The target is a conserved domain protein from Parasutterella, and the sequence used here may be just one domain of it. Its binding site combines helices, loops and a short stretch of strand, with hydrophobic side chains lying among polar and acidic ones.

Target sequence: MIRPYIIDPLESSSIHLDLTLVQSGILSRLVNLYFLFGGPFSFGQALSQISVDENLSTTEELERVLGWYFNEDGNGLYQPSAMLRNCAKETFPGKENQ

The starting design, an 80-residue minibinder: SANMPPEEALAAIKDEEEFEELVDEAEVSPADAEYLRSLRDQLLDAIENGAPEEVINAIFYKIYKILMEHLQLAEKRRQQ

All structures here are computed, and the effect of each swap is inferred from those predictions rather than measured.

At the start, the binder's third helix meets target Ser42 through Gln45, along with Asn75 and Leu77. Its fourth helix lies against target Phe43, Gly44, Leu47, Ser51 and Thr59. Each design is made from the best one so far, called the current lead.

Should we worry that D24E, which lengthens an acidic residue in the binder's second helix with no steady hold on the target, might wreck binding? No, predicted binding is about the same. Glu24 stays out of contact just as Asp24 does, which probably explains the indifference. The starting design remains the current lead.

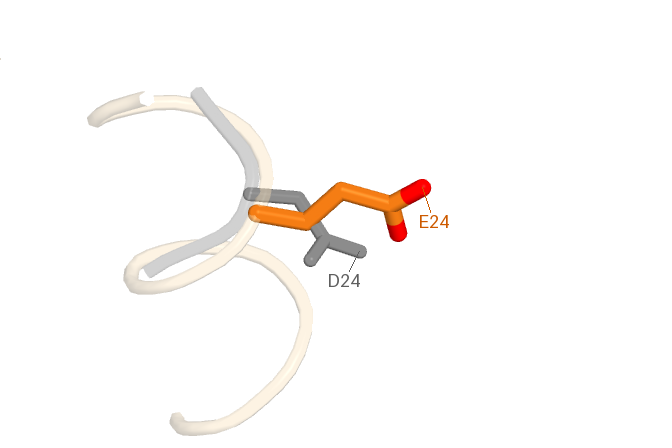
D24E, with the old side chain gray and the new one orange; target residues are blue in close-ups, but none is near enough to appear here. Here and below, any dashes link polar atoms that lie close in one sampled model; a bond that most other predictions lack is treated as absent in the text.

Binder Leu43 makes no steady target contact, while Glu69 rests against target Leu47 and Thr59. Does L43F/E69V reduce affinity? No, predicted affinity rises greatly, and this design becomes the current lead.

The binder's new Phe43 also stays off the target, but Val69 nestles against target Leu47 and Val52. Binder Lys65 shifts its packing from target Ser51 to Val52 and gains hydrogen bonds to the backbone of Leu47 and Ile50. A small hydrophobic residue probably suits this greasy patch better than a carboxylate, which is costly to withdraw from water, though the two swaps are not tested separately.

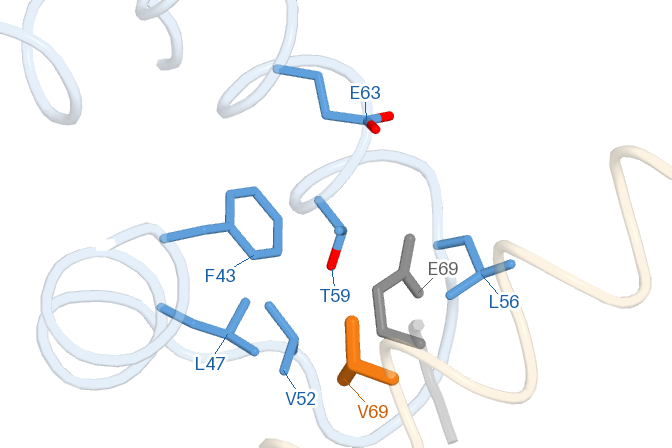
E69V among target Phe43, Leu47, Val52, Leu56, Thr59 and Glu63.

Binder His70 leans on target Phe43. Is H70S worth synthesizing if the goal is tighter binding? Yes, it likely is, since modelled binding improves. Ser70 has no lasting contact with the target, and binder Asp32 also stops touching target Phe43, so the contacts do not explain the gain. The current lead now carries L43F/E69V/H70S.

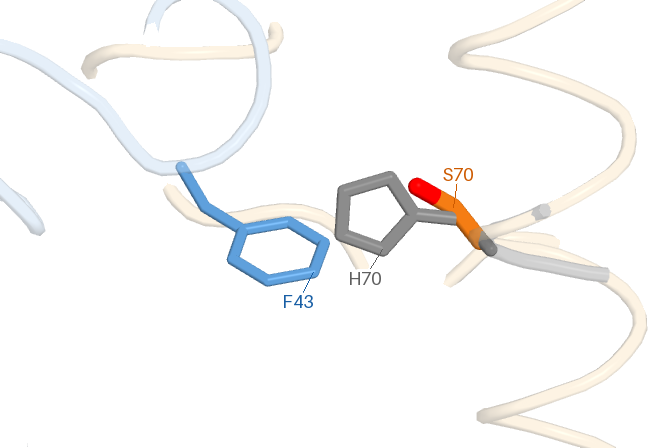
H70S beside target Phe43.

Binder Ala31 forms a backbone-to-backbone hydrogen bond with target Asn75 and fits against Gly76 and Leu77, while binder Tyr35 covers target Gly44 and Gln45. Is there reason to fear A31E/Y35Q? Yes, binding is predicted to be much worse.

Glu31 keeps the backbone bond and the Leu77 contact but loses Gly76, and Gln35 only grazes target Ser42, Gly44 and Gln45. The cost may come from putting a long, charged side chain in a tight spot, from losing the broad aromatic ring, or from both.

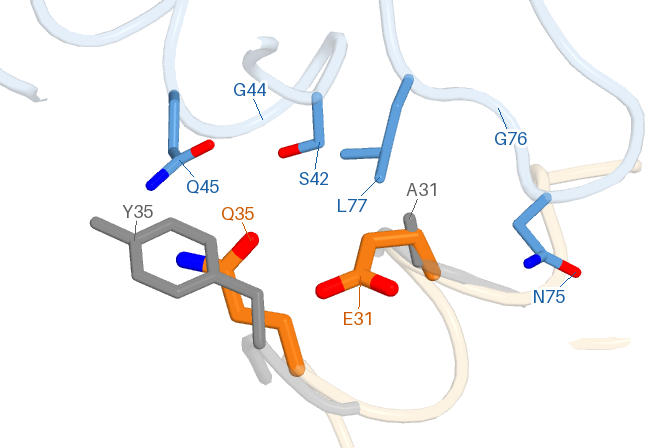
A31E/Y35Q with target Ser42, Gly44, Gln45, Asn75, Gly76 and Leu77.

Binder Asp32 hydrogen-bonds to target Ser42 and to the backbone of Gly44. Does D32S lower affinity? Yes, computed affinity falls sharply. The binder can no longer be placed reliably on the target, so there are no new contacts to interpret. Aspartate often sits well near the start of a helix, where backbone NH groups are exposed, and a shorter, neutral serine probably cannot fill that role here.

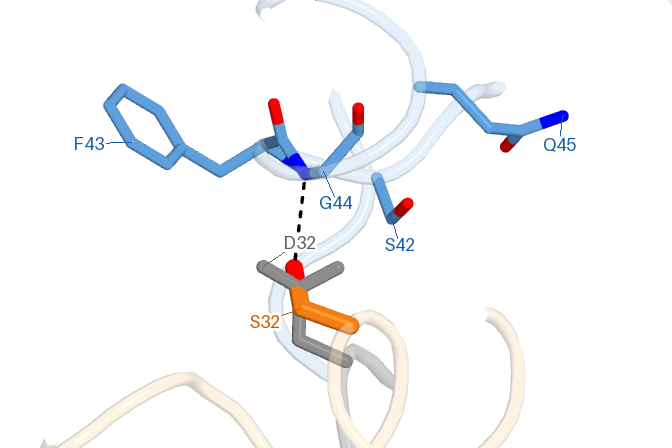
D32S with target Ser42, Phe43, Gly44 and Gln45.

Binder Lys65 bonds to the backbone of target Leu47 and Ile50 and lies along Leu47 and Val52, while its neighbour Ile66 touches target Gly44. Would K65V/I66F be worth making for a tighter grip? No, it is expected to bind worse.

Val65 retains only the Val52 contact, having no amino group to offer the backbone. Phe66 spreads over target Phe43, Gly44 and Leu47, and binder Asp32 touches target Phe43 again. The added packing may fail to repay the lost hydrogen bonds, or the ring may itself fit poorly.

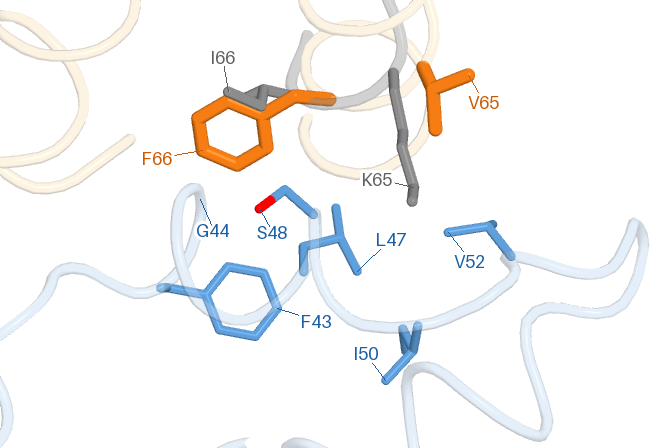
K65V/I66F with target Phe43, Gly44, Leu47, Ser48, Ile50 and Val52.

Binder Ala31 sits against target Asn75, Gly76 and Leu77, and binder Leu73 against target Phe43, Leu56 and Glu63. Might A31L/L73N spoil binding? Yes, the prediction is far worse, and no trustworthy bound arrangement emerges. Leucine may be too large for the place alanine occupies, and asparagine is a polar substitute for a largely hydrophobic contact. Either could be responsible.

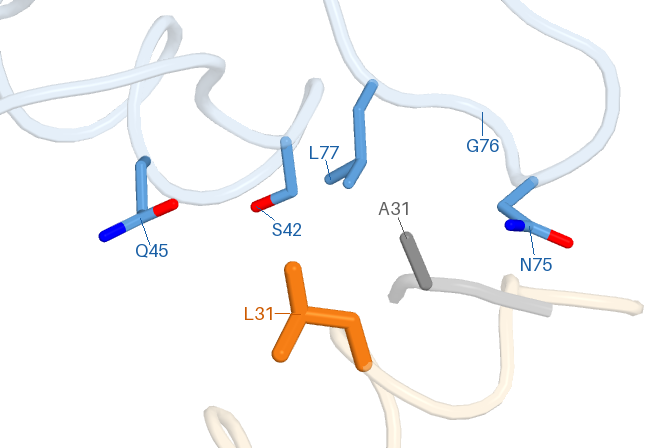
A31L with target Ser42, Gln45, Asn75, Gly76 and Leu77.

Does I66Y, changing only the binder isoleucine that rests on target Gly44, cost affinity? Yes, predicted affinity drops steeply. Tyr66 reaches target Phe43, Gly44 and Leu47, while binder Asp32 gains packing against target Phe43 and a hydrogen bond to its backbone.

These additional contacts do not account for the loss. Since both designs with a ring at position 66 fare worse, one reasonable inference is that bulk here disturbs the close approach to Gly44.

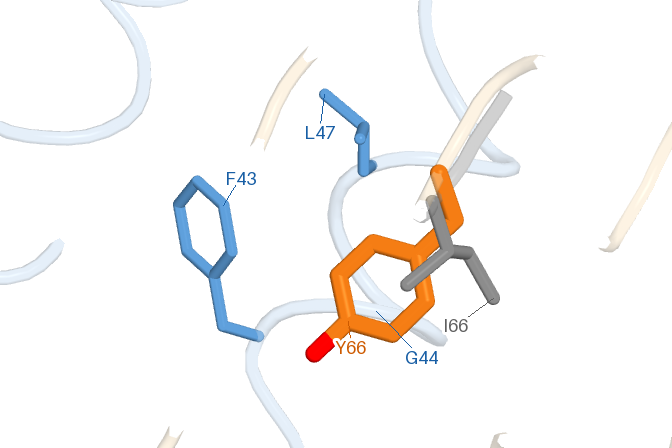
I66Y facing target Phe43, Gly44 and Leu47.

Binder Tyr35 lies over target Gly44 and Gln45, and binder Val69 over target Leu47 and Val52. Does Y35T/V69N merit synthesis as a tighter binder? No, it is predicted to bind much more weakly.

The binder shifts on the target. Thr35 finds no steady partner, and Asn69 touches target Phe43 and hydrogen-bonds to Tyr78. Binder Tyr61 now meets target Glu54, and binder Lys65 meets Leu56 and Thr59, but binder Pro30 loses target Asn75, and Ala31 loses its backbone bond and its Leu77 contact. Replacing two packing residues with small polar ones plausibly removes support for the earlier orientation.

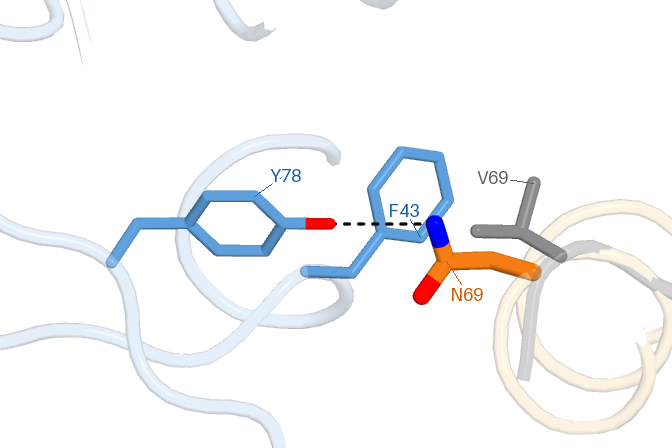
V69N with target Phe43 and Tyr78, the old binder laid onto the new pose.

Ala11, in the binder's first helix, has no steady target partner. Should A11K make us nervous? No, it seems to leave modelled binding alone. Lys11 is likewise out of contact, so its charge probably has little to act on, and the swap is not kept.

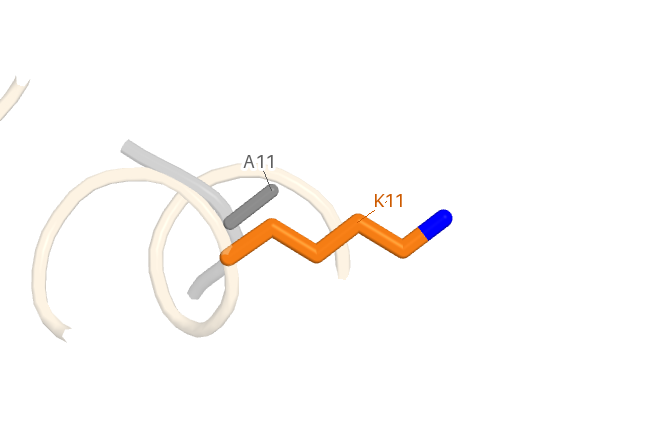
A11K, with no target residue close enough to draw.

Binder Pro30 rests on target Asn75, while Ala31 bonds to that residue's backbone and touches Gly76 and Leu77. Does P30S/A31Q weaken affinity? Yes, the predicted decrease is large. Ser30 merely brushes Asn75, and Gln31 contacts Asn75 and Leu77 without the backbone hydrogen bond. A rigid proline followed by a small alanine may be what lets the two backbones meet neatly.

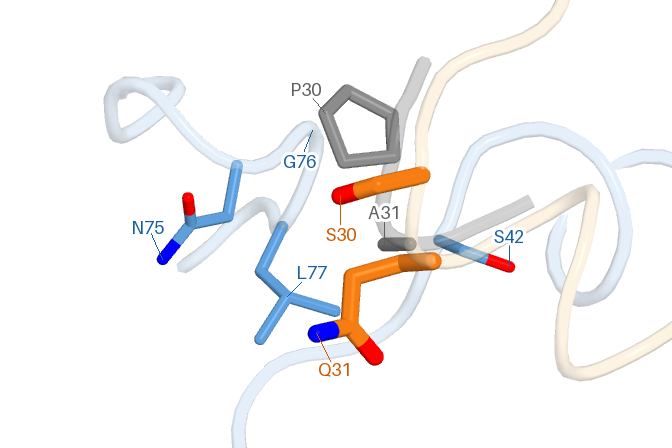
P30S/A31Q with target Ser42, Asn75, Gly76 and Leu77.

Binder Gln72 touches target Leu56, and binder Leu73 contacts target Phe43, Leu56 and Glu63. Is Q72E/L73D a design to order for stronger binding? No, computed binding worsens.

Glu72 hardly reaches Leu56, and Asp73 places a negative charge near target Glu63. Binder Lys65 also loses its backbone hydrogen bonds and its contact with target Val52. Repulsion and these losses probably outweigh a new hydrogen bond from binder Tyr35 to target Ser48 and new contacts from binder Asp32 and Val69 to target Phe43.

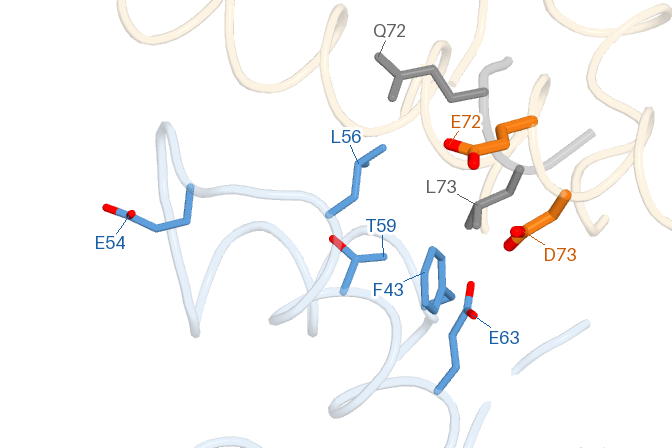
Q72E/L73D with target Phe43, Glu54, Leu56, Thr59 and Glu63.

D32N puts an amide in place of the binder carboxylate that bonds to target Ser42 and the Gly44 backbone. Is that cause for concern? Yes, binding is expected to suffer badly. Asn32 keeps the bond to Gly44 but loses Ser42, and binder Lys65 stops packing against target Leu47. Asparagine is nearly the size of aspartate, so the result suggests that the charge, or having two oxygens to accept hydrogen bonds, is what matters.

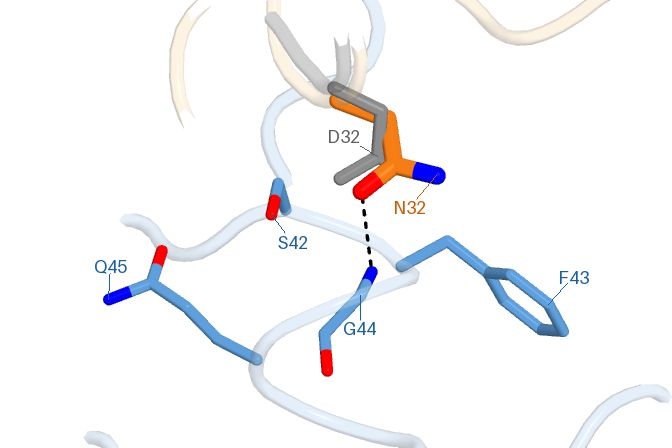
D32N with target Ser42, Phe43, Gly44 and Gln45.

Does affinity decline with D32P, which puts proline in place of that same partner of target Ser42 and Gly44? Yes, modelled affinity is far lower, and the binder's placement becomes uncertain. Proline's side chain cannot make either hydrogen bond, and its ring may also distort the local backbone.

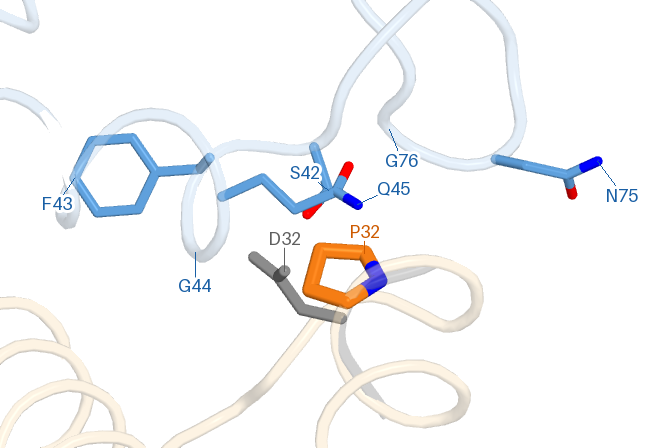
D32P laid onto the earlier design's pose, with target Ser42 through Gln45, Asn75 and Gly76.

Binder Gln72 lies against target Leu56. Is Q72M worth synthesizing to tighten binding? Probably not, as predicted binding looks unchanged. Met72 touches the same leucine, suggesting that either long, uncharged side chain can supply this contact. The current lead keeps its glutamine.

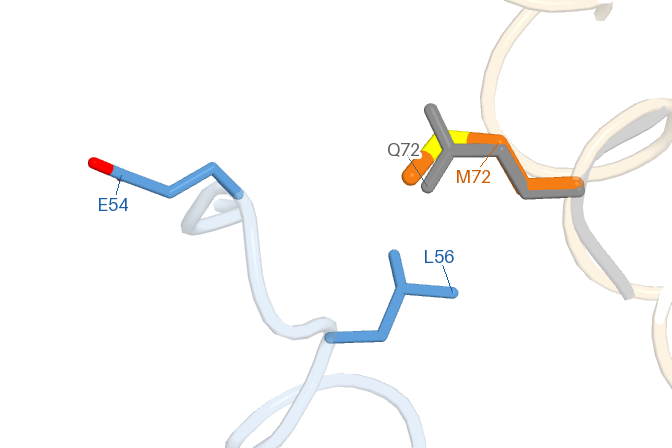
Q72M near target Glu54 and Leu56.

Binder Ala31 bonds to target Asn75 and touches Gly76 and Leu77, while binder Lys65 bonds to the backbone of target Leu47 and Ile50 and lies along Leu47 and Val52. Should we worry about A31V/K65R? Yes, binding is predicted to worsen greatly.

Val31 keeps the backbone bond and touches Asn75 and Leu77, but loses Gly76. Arg65 holds on to Ile50 and Val52 while giving up Leu47, and binder Val69 gains target Thr59. Branching at position 31 may crowd the strand, or arginine's broad tip may fit less well than lysine's compact one.

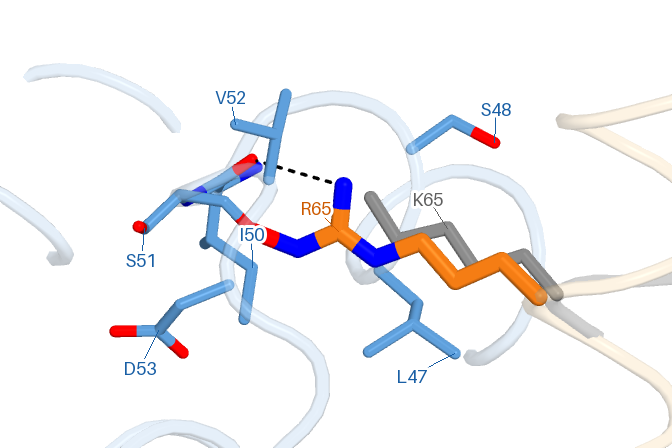
K65R with target Leu47, Ser48, Ile50, Ser51, Val52 and Asp53.

The best design overall is L43F/E69V/H70S, predicted to bind far better than the start and with a confidently modelled interface.

Its sequence: SANMPPEEALAAIKDEEEFEELVDEAEVSPADAEYLRSLRDQFLDAIENGAPEEVINAIFYKIYKILMVSLQLAEKRRQQ

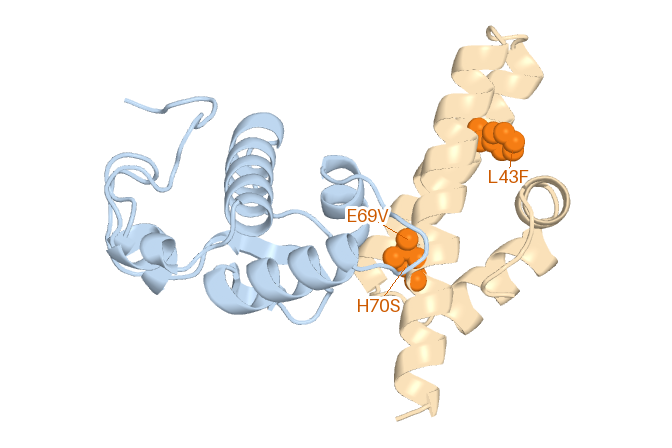
The whole final complex, with the target pale blue, the binder pale orange and the side chains that differ from the start as orange spheres.

For this target, the predictions favor a precise fit along the binder's third helix. The clearest requirement is Asp32, bonded to target Ser42 and the Gly44 backbone, where serine, asparagine and proline each carry a large predicted cost. Pro30 and a small Ala31 sit against target Asn75 through Leu77, and aromatic Tyr35 covers Gly44 and Gln45. Every design that enlarges Ala31 or replaces Tyr35 fares much worse, although each includes a second swap.

Along the fourth helix, they favor Lys65 reaching the backbone of target Leu47 and Ile50, with moderately sized hydrophobic residues nearby: Ile66 at target Gly44, Val69 at Leu47 and Val52, and Leu73 at Phe43 and Leu56. Serine is preferred to histidine at binder position 70, position 72 accepts glutamine or methionine, and Lys76 forms a salt bridge with target Glu60 whose contribution is untested. The predictions argue against aromatic bulk at 66, polar replacements at 69 and 73, and negative charge beside target Glu63, and they offer no gain from the swaps at 11 and 24, away from the interface.